Interviewer: The target is an ABM domain-containing protein from Cytophagales: MKMYQLVWHYECSPDQKDQFEEAYRRNGTWFHFYEKSDDYLGQELIKKVDKNDYLVIDSWVCKDSYESFLSINKAEYDQLNEQCKSLYSKEEFLGFYETVDH

The starting design is a 91-residue minibinder: DYRRALEDLLRLMARAGISDRLYEFLRAFVEALIAAGDPRDIRQYLRILKVIFRKIMRRSSGGSAAGAAVRRAARRLLREVEERIRRRSDR

Structure prediction before any mutation:
């Protein structure tokens, strides 16, 4: 059984760190937005040791579920993006990934 | 057995109006977990199954009798799945 994951990279200045983490952590702003979908499987926030660089990993049952959710909720998604732009100095989408079984 | 627990949960979720998609994902991950041979895959699938269980608990939390029945059935299913995995594991 494979999950579909989106991986994002963010860089923050020291002034942005606390508010970024509040918005992007589990049970934060984006988590509650995506949790409206039953197909959303959760979020992980990982920080680089001794830096304000982050990976955000969102897991979904499949790509189509994610894309459908964004299409339906586009207005709120765009609003949240605007609200969160000031929380980081760089945002980069690293791609779509699948889990691999051992 | 876990199959009966899964069928009971489906019936109760339908009565409570909980999403068919959520049941479909639950069923798929339970079957994947039971079929998995590698302990690392078993741990990963069990983690995901618990995420789905928490979604079900949240969606059924409204204090109704129907919601309470769903939560009981979900906890029973998790117990049955974990017991089956435990019996398969030679330690």
């Amino acid at each position: 059984m494979k999950m579909y994951q989106l991986v994002w990279h963010y860089e923050c200045s020291p002034d942005q760190k606390d508010q970024f983490e509040e918005a992007y952590r589990r049970n934060g702003t984006w988590f509650h937005f995506y949790e409206k979908s039953d197909d959303y499987l959760g979020q992980e926030l990982i920080k680089k040791v001794d830096k304000n660089d982050y990976l955000v990993i969102d897991s979904w049952v499949c790509k189509d579920s994610y894309e459908s959710f964004l299409s339906i909720n586009k207005a709120e998604y765009d609003q949240l993006n605007e609200q969160c732009k000031s929380l980081y100095s760089k945002e980069e989408f690293l791609g779509f990934y699948e889990t691999v079984d051992h | 057995d876990y199959r009966r627990a899964l069928e009971d949960l489906l019936r109760l979720m339908a009565r409570a109006g909980i999403s068919d998609r959520l049941y479909e994902f639950l069923r798929a991950f339970v079957e994947a977990l039971i079929a998995a041979g590698d302990p690392r895959d078993i741990r990963q699938y069990l983690r995901i199954l618990k995420v789905i269980f928490r979604k079900i608990m949240r969606r059924s939390s409204g204090g109704s009798a129907a919601g309470a029945a769903v939560r009981r059935a979900a906890r029973r299913l998790l117990r049955e799945v974990e017991e089956r995995i435990r019996r398969r594991s030679d330690r």

Where do they meet?

Designer: Binder helices 2 and 3 lie mostly against target loops. The target offers nonpolar side chains at Met1, Met3, Leu41 and Val61, and acidic ones at Glu35, Asp38, Asp39 and Asp101. All structures and binding outcomes here are computed, not measured.

Interviewer: What does F25E do?

Designer: It comes out behind in the prediction. Phe25, on binder helix 2, rests against the target's Val61, and with glutamate the binder has no reliable placement. A negative charge probably suits neither that valine nor the nearby aspartates.

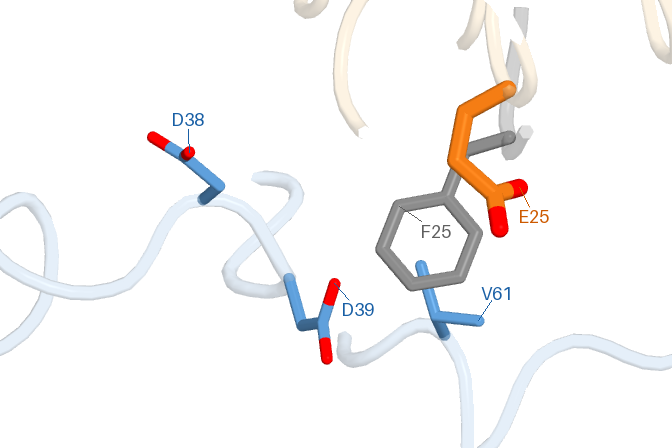
F25E, with the old side chain gray, the new one orange, and target Asp38, Asp39 and Val61 blue. Only one of the repeated predictions is pictured each time, with dashes for its possible hydrogen bonds; the text counts only contacts that most of the models share.

Interviewer: And D41R+Y45L?

Designer: Predicted binding is reduced. On binder helix 3, Asp41 hydrogen-bonds to target His102, while Tyr45 touches target Met1 and hydrogen-bonds to Asp101. The mutant's pose is uncertain, and either mutation could be responsible.

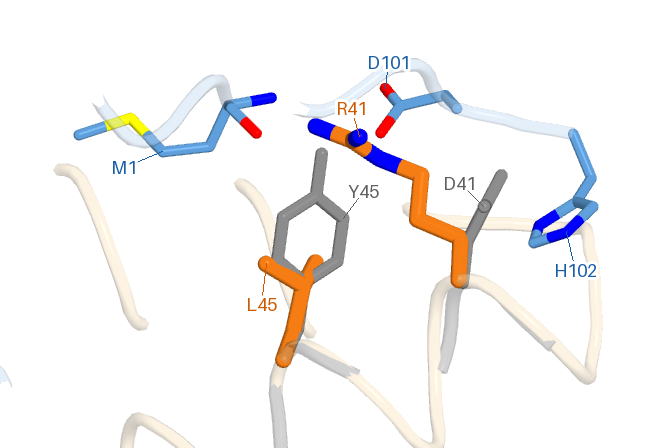
D41R+Y45L overlaid on the earlier pose, with target Met1, Asp101 and His102.

Interviewer: What about D41N+Y45W?

Designer: This mutant underperforms in silico, with no dependable pose. Asparagine keeps aspartate's approximate shape and tryptophan stays aromatic, but together those resemblances appear insufficient beside the target's Asp101 and His102.

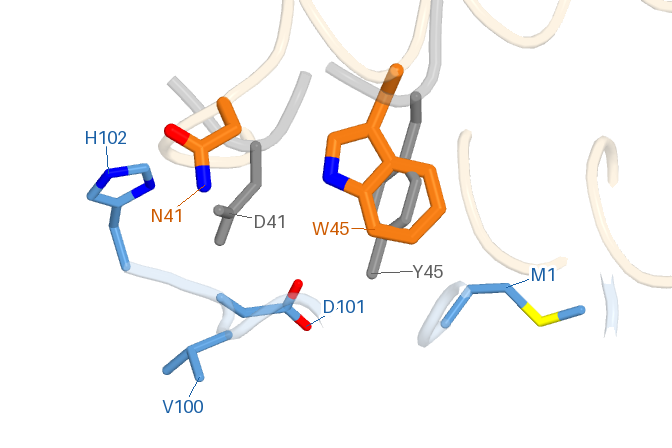
D41N+Y45W on the earlier pose, with target Met1, Val100, Asp101 and His102.

Interviewer: How does L22Q+I48Q fare?

Designer: It is computed to be unfavorable. Leu22 on helix 2 only grazes target Asp38, and Ile48 on helix 3 sits against target Met3. Making both polar may weaken hydrophobic packing, though the new arrangement is too uncertain to read.

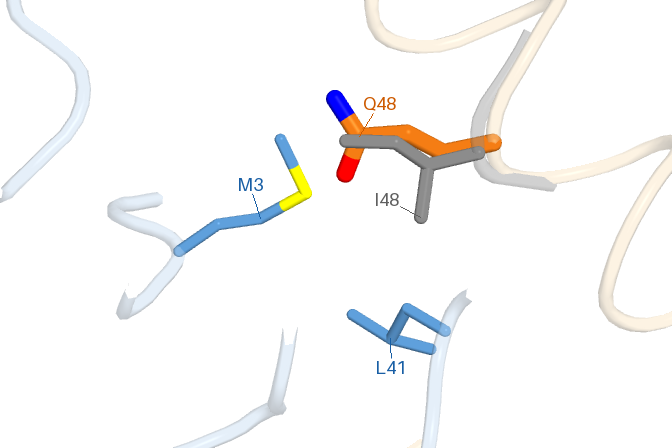
I48Q on the earlier pose, with target Met3 and Leu41.

Interviewer: And S19K+R47V?

Designer: It falls behind in the prediction. Ser19, in a binder loop, contacts target Asp38, while Arg47 on helix 3 brushes target Met3 and Glu44. The mutant cannot be placed reliably, and the two effects cannot be separated.

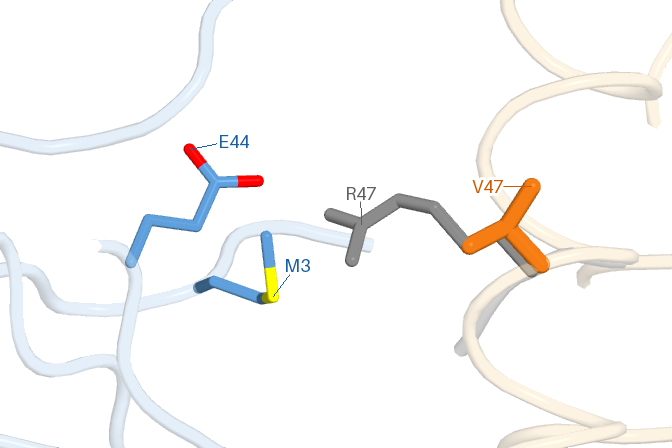
R47V on the earlier pose, with target Met3 and Glu44.

Interviewer: What happens with D41G?

Designer: Predicted binding is reduced, and the pose becomes doubtful. Glycine removes a negative charge near target Asp101, but also the side chain that bonds to His102. That loss, or glycine's tendency to loosen helices, may outweigh any relief from repulsion.

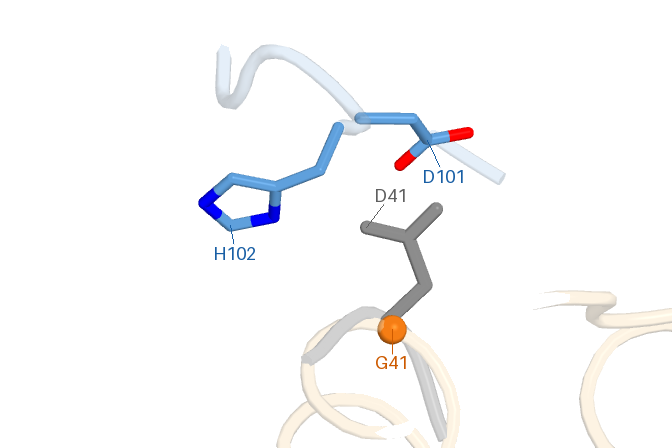
D41G on the earlier pose, with target Asp101 and His102.

Interviewer: And L22N?

Designer: It underperforms in silico and finds no convincing pose. Leu22's faint contact with target Asp38 does not explain this. Perhaps leucine supports the binder's fold, as asparagine is more polar and a poorer helix former.

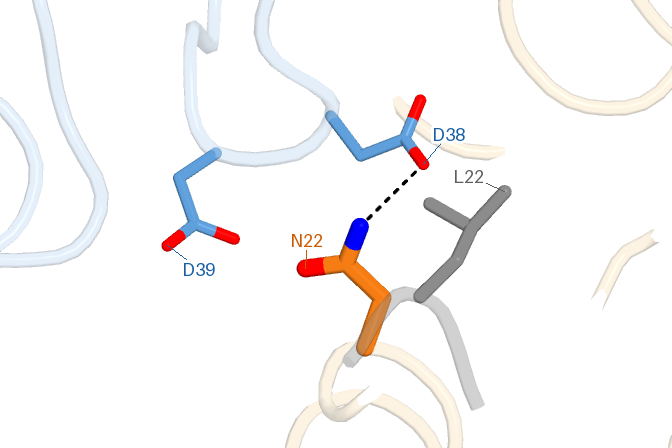
L22N with target Asp38 and Asp39.

Interviewer: What about F25L?

Designer: It comes out far ahead in the prediction and becomes the running best. Leu25 keeps the contact with target Val61 and adds Asp39, while binder Ile48 now reaches target Leu41. Taken with the glutamate result, this suggests a nonpolar position where leucine fits better than a bulky ring.

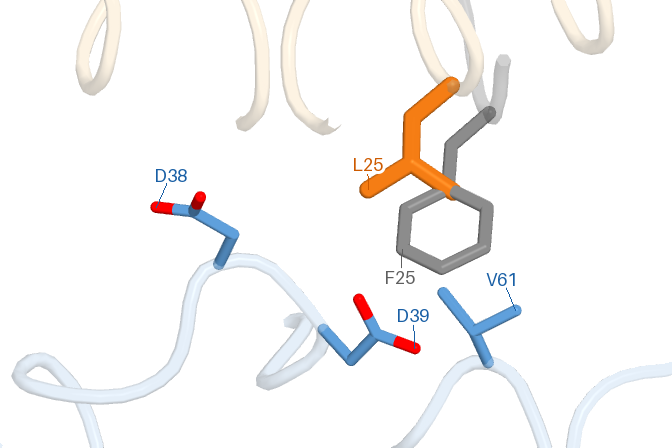
F25L with target Asp38, Asp39 and Val61.

Interviewer: On that background, what does A32L+K55N do?

Designer: Predicted binding is greatly reduced, leaving no trustworthy pose. Ala32 on helix 2 hardly reaches target Met1. Lys55 on helix 3 forms a salt bridge with target Glu35 and hydrogen-bonds to the backbone of Ser37 and Tyr40. Short, neutral asparagine probably cannot replace it, though leucine might also crowd position 32.

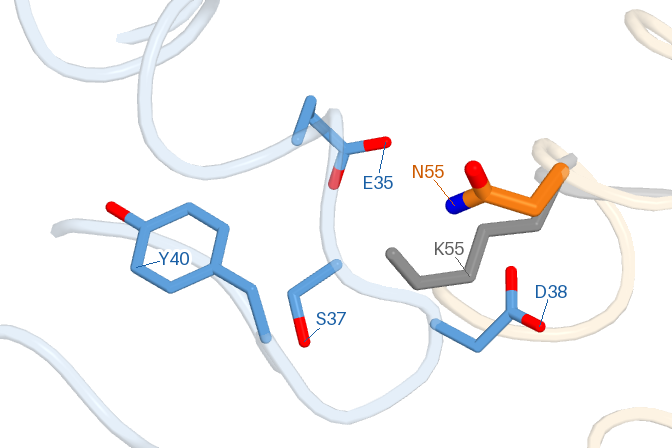
K55N on the earlier pose, with target Glu35, Ser37, Asp38 and Tyr40.

Interviewer: And L22Y+R47W?

Designer: The pair is computed to be strongly unfavorable. In the running best, Leu22 lies against target Asp38, and Arg47 skims target Met3 and Glu44. Large rings may not fit at one or both positions, but there is no reliable pose to confirm it.

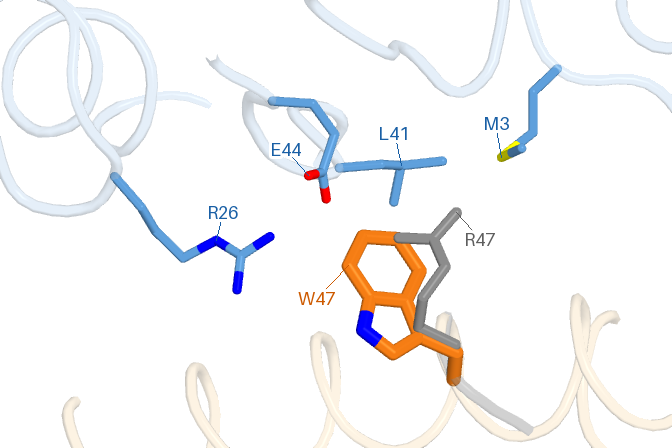
R47W on the earlier pose, with target Met3, Arg26, Leu41 and Glu44.

Interviewer: How about Y23I+I48S?

Designer: This mutant outperforms the running best in silico, so both mutations carry forward. Position 23 on helix 2 has no stable target contact before or after. Ile48 touches target Met3 and Leu41, whereas serine only grazes Met3. Binder Phe29 gains target Met3, and binder Leu22 loses Asp38. These shifts do not clearly explain the gain.

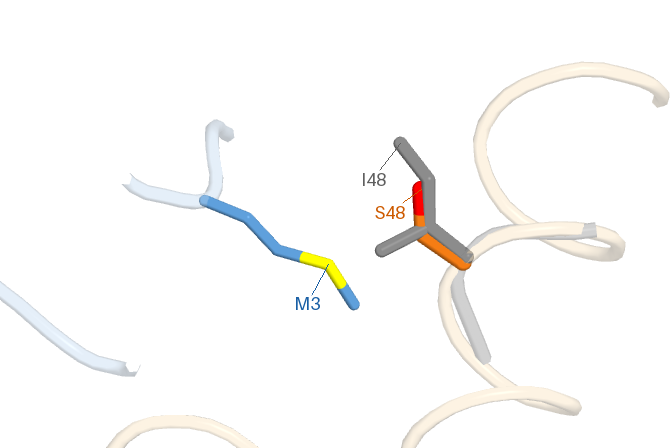
I48S with target Met3, the old binder overlaid on the new pose.

Interviewer: What does A32L+R58Y give?

Designer: It comes out far behind in the prediction, with its placement unresolved. Arg58 on helix 3 lies against target Phe31, pairs with Glu35 and hydrogen-bonds to the Leu41 backbone. Tyrosine cannot supply that charge. However, A32L, near target Met1, also appears in the earlier lysine mutant and could contribute to both setbacks.

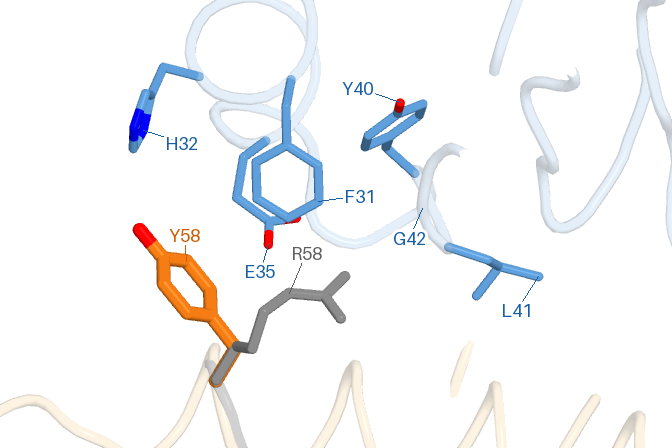
R58Y on the earlier pose, with target Phe31, His32, Glu35, Tyr40, Leu41 and Gly42.

Interviewer: And K55R?

Designer: Predicted binding is reduced. Arginine still bonds to the target backbone at Ser37 and Tyr40, and adds that of Glu35, but the salt bridge moves from Glu35 to Asp38 and packing against Tyr40 disappears. Binder Gln44 gains hydrogen bonds to target Thr99 and Asp101, apparently without compensating. Lysine's geometry seems to matter beyond its charge.

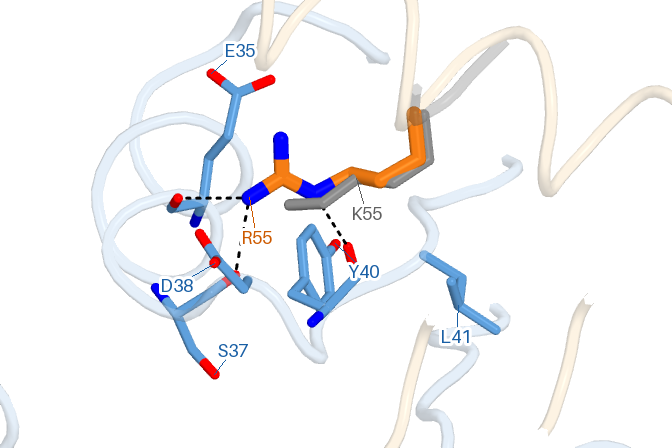
K55R with target Glu35, Ser37, Asp38, Tyr40 and Leu41.

Interviewer: What does L22N do in the present running best?

Designer: It underperforms heavily in silico. Leu22 now rests on target Val61, and asparagine again leaves the pose uncertain. Losing that nonpolar contact may add to any cost to the helix.

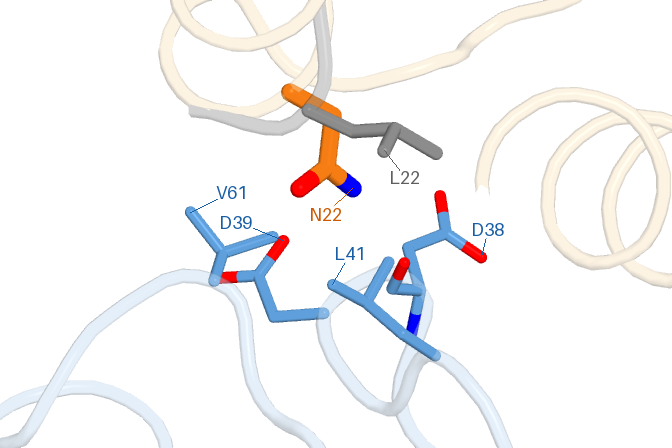
L22N on the earlier pose, with target Asp38, Asp39, Leu41 and Val61.

Interviewer: And R21S+F29Y?

Designer: Predicted binding is improved, making this the running best. On helix 2, Arg21's salt bridge to target Asp39 and hydrogen bond to Ser65 give way to a serine hydrogen bond with Asp39. Tyr29 loses target Met1 but stays against Lys2 and Met3, and hydrogen-bonds to the Met3 backbone. Binder Leu25 gains target Met1 and Met3, and binder Gln44 bonds to Thr99. Tyrosine's hydroxyl plausibly helps, but neither mutation appears alone.

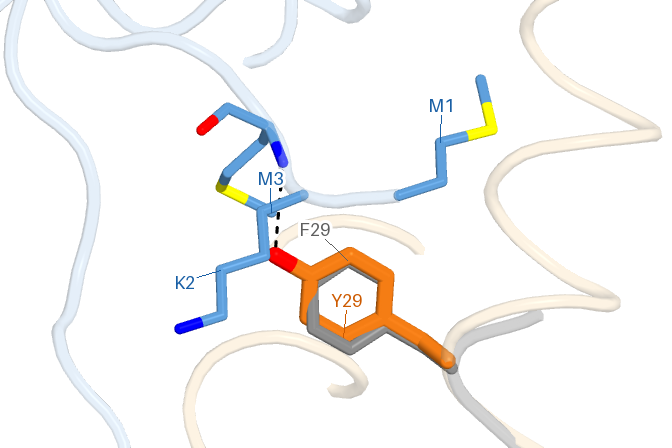
F29Y with target Met1, Lys2 and Met3.

Interviewer: What about D41E+R54D?

Designer: It is computed to be unfavorable. On helix 3, Asp54 turns a like-charge encounter with target Arg26 into a salt bridge. Yet the longer Glu41 touches target His102 without aspartate's hydrogen bonds. Binder Leu25 loses target Met3, and Tyr29 loses Lys2 and its backbone bond, although binder Tyr29, Ala32 and Tyr45 gain target Met1. The lost bonds may outweigh the new charge pair.

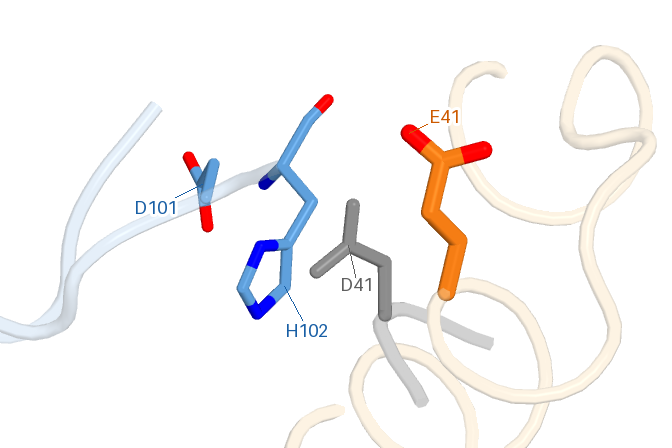
D41E with target Asp101 and His102.

Interviewer: Which design is best overall?

Designer: The one carrying R21S+Y23I+F25L+F29Y+I48S, which comes out far ahead of the start in the prediction and has a confidently modelled interface: DYRRALEDLLRLMARAGISDSLIELLRAYVEALIAAGDPRDIRQYLRSLKVIFRKIMRRSSGGSAAGAAVRRAARRLLREVEERIRRRSDR

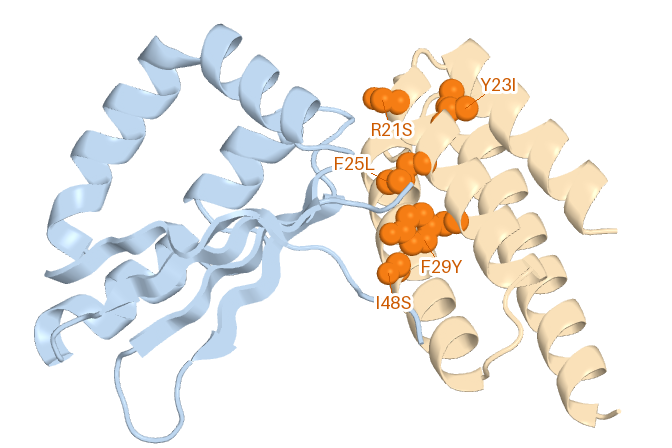
The final complex, with the target pale blue, the binder pale orange and side chains that differ from the start as orange spheres.

Interviewer: What does this target want from a binder?

Designer: The predictions favor nonpolar packing from helix 2 onto the target's first residues and Val61. Leucine at binder position 25 is the clearest single gain, and leucine at 22 is worth keeping. Tyr29 offers both a ring and a bond to the target backbone, though its benefit is seen only together with Ser21.

On helix 3, they favor keeping Lys55 and Arg58 toward target Glu35 and the neighboring backbone, with the untested Arg59 pairing with target Asp38. Binder Asp41 and Tyr45 supply hydrogen bonds to the target's tail.

They disfavor glutamate at binder position 25, asparagine at 22 and even arginine at 55. Every mutant that replaces Asp41 also falls behind, so avoid removing a residue just because it sits near a like charge when it also makes hydrogen bonds.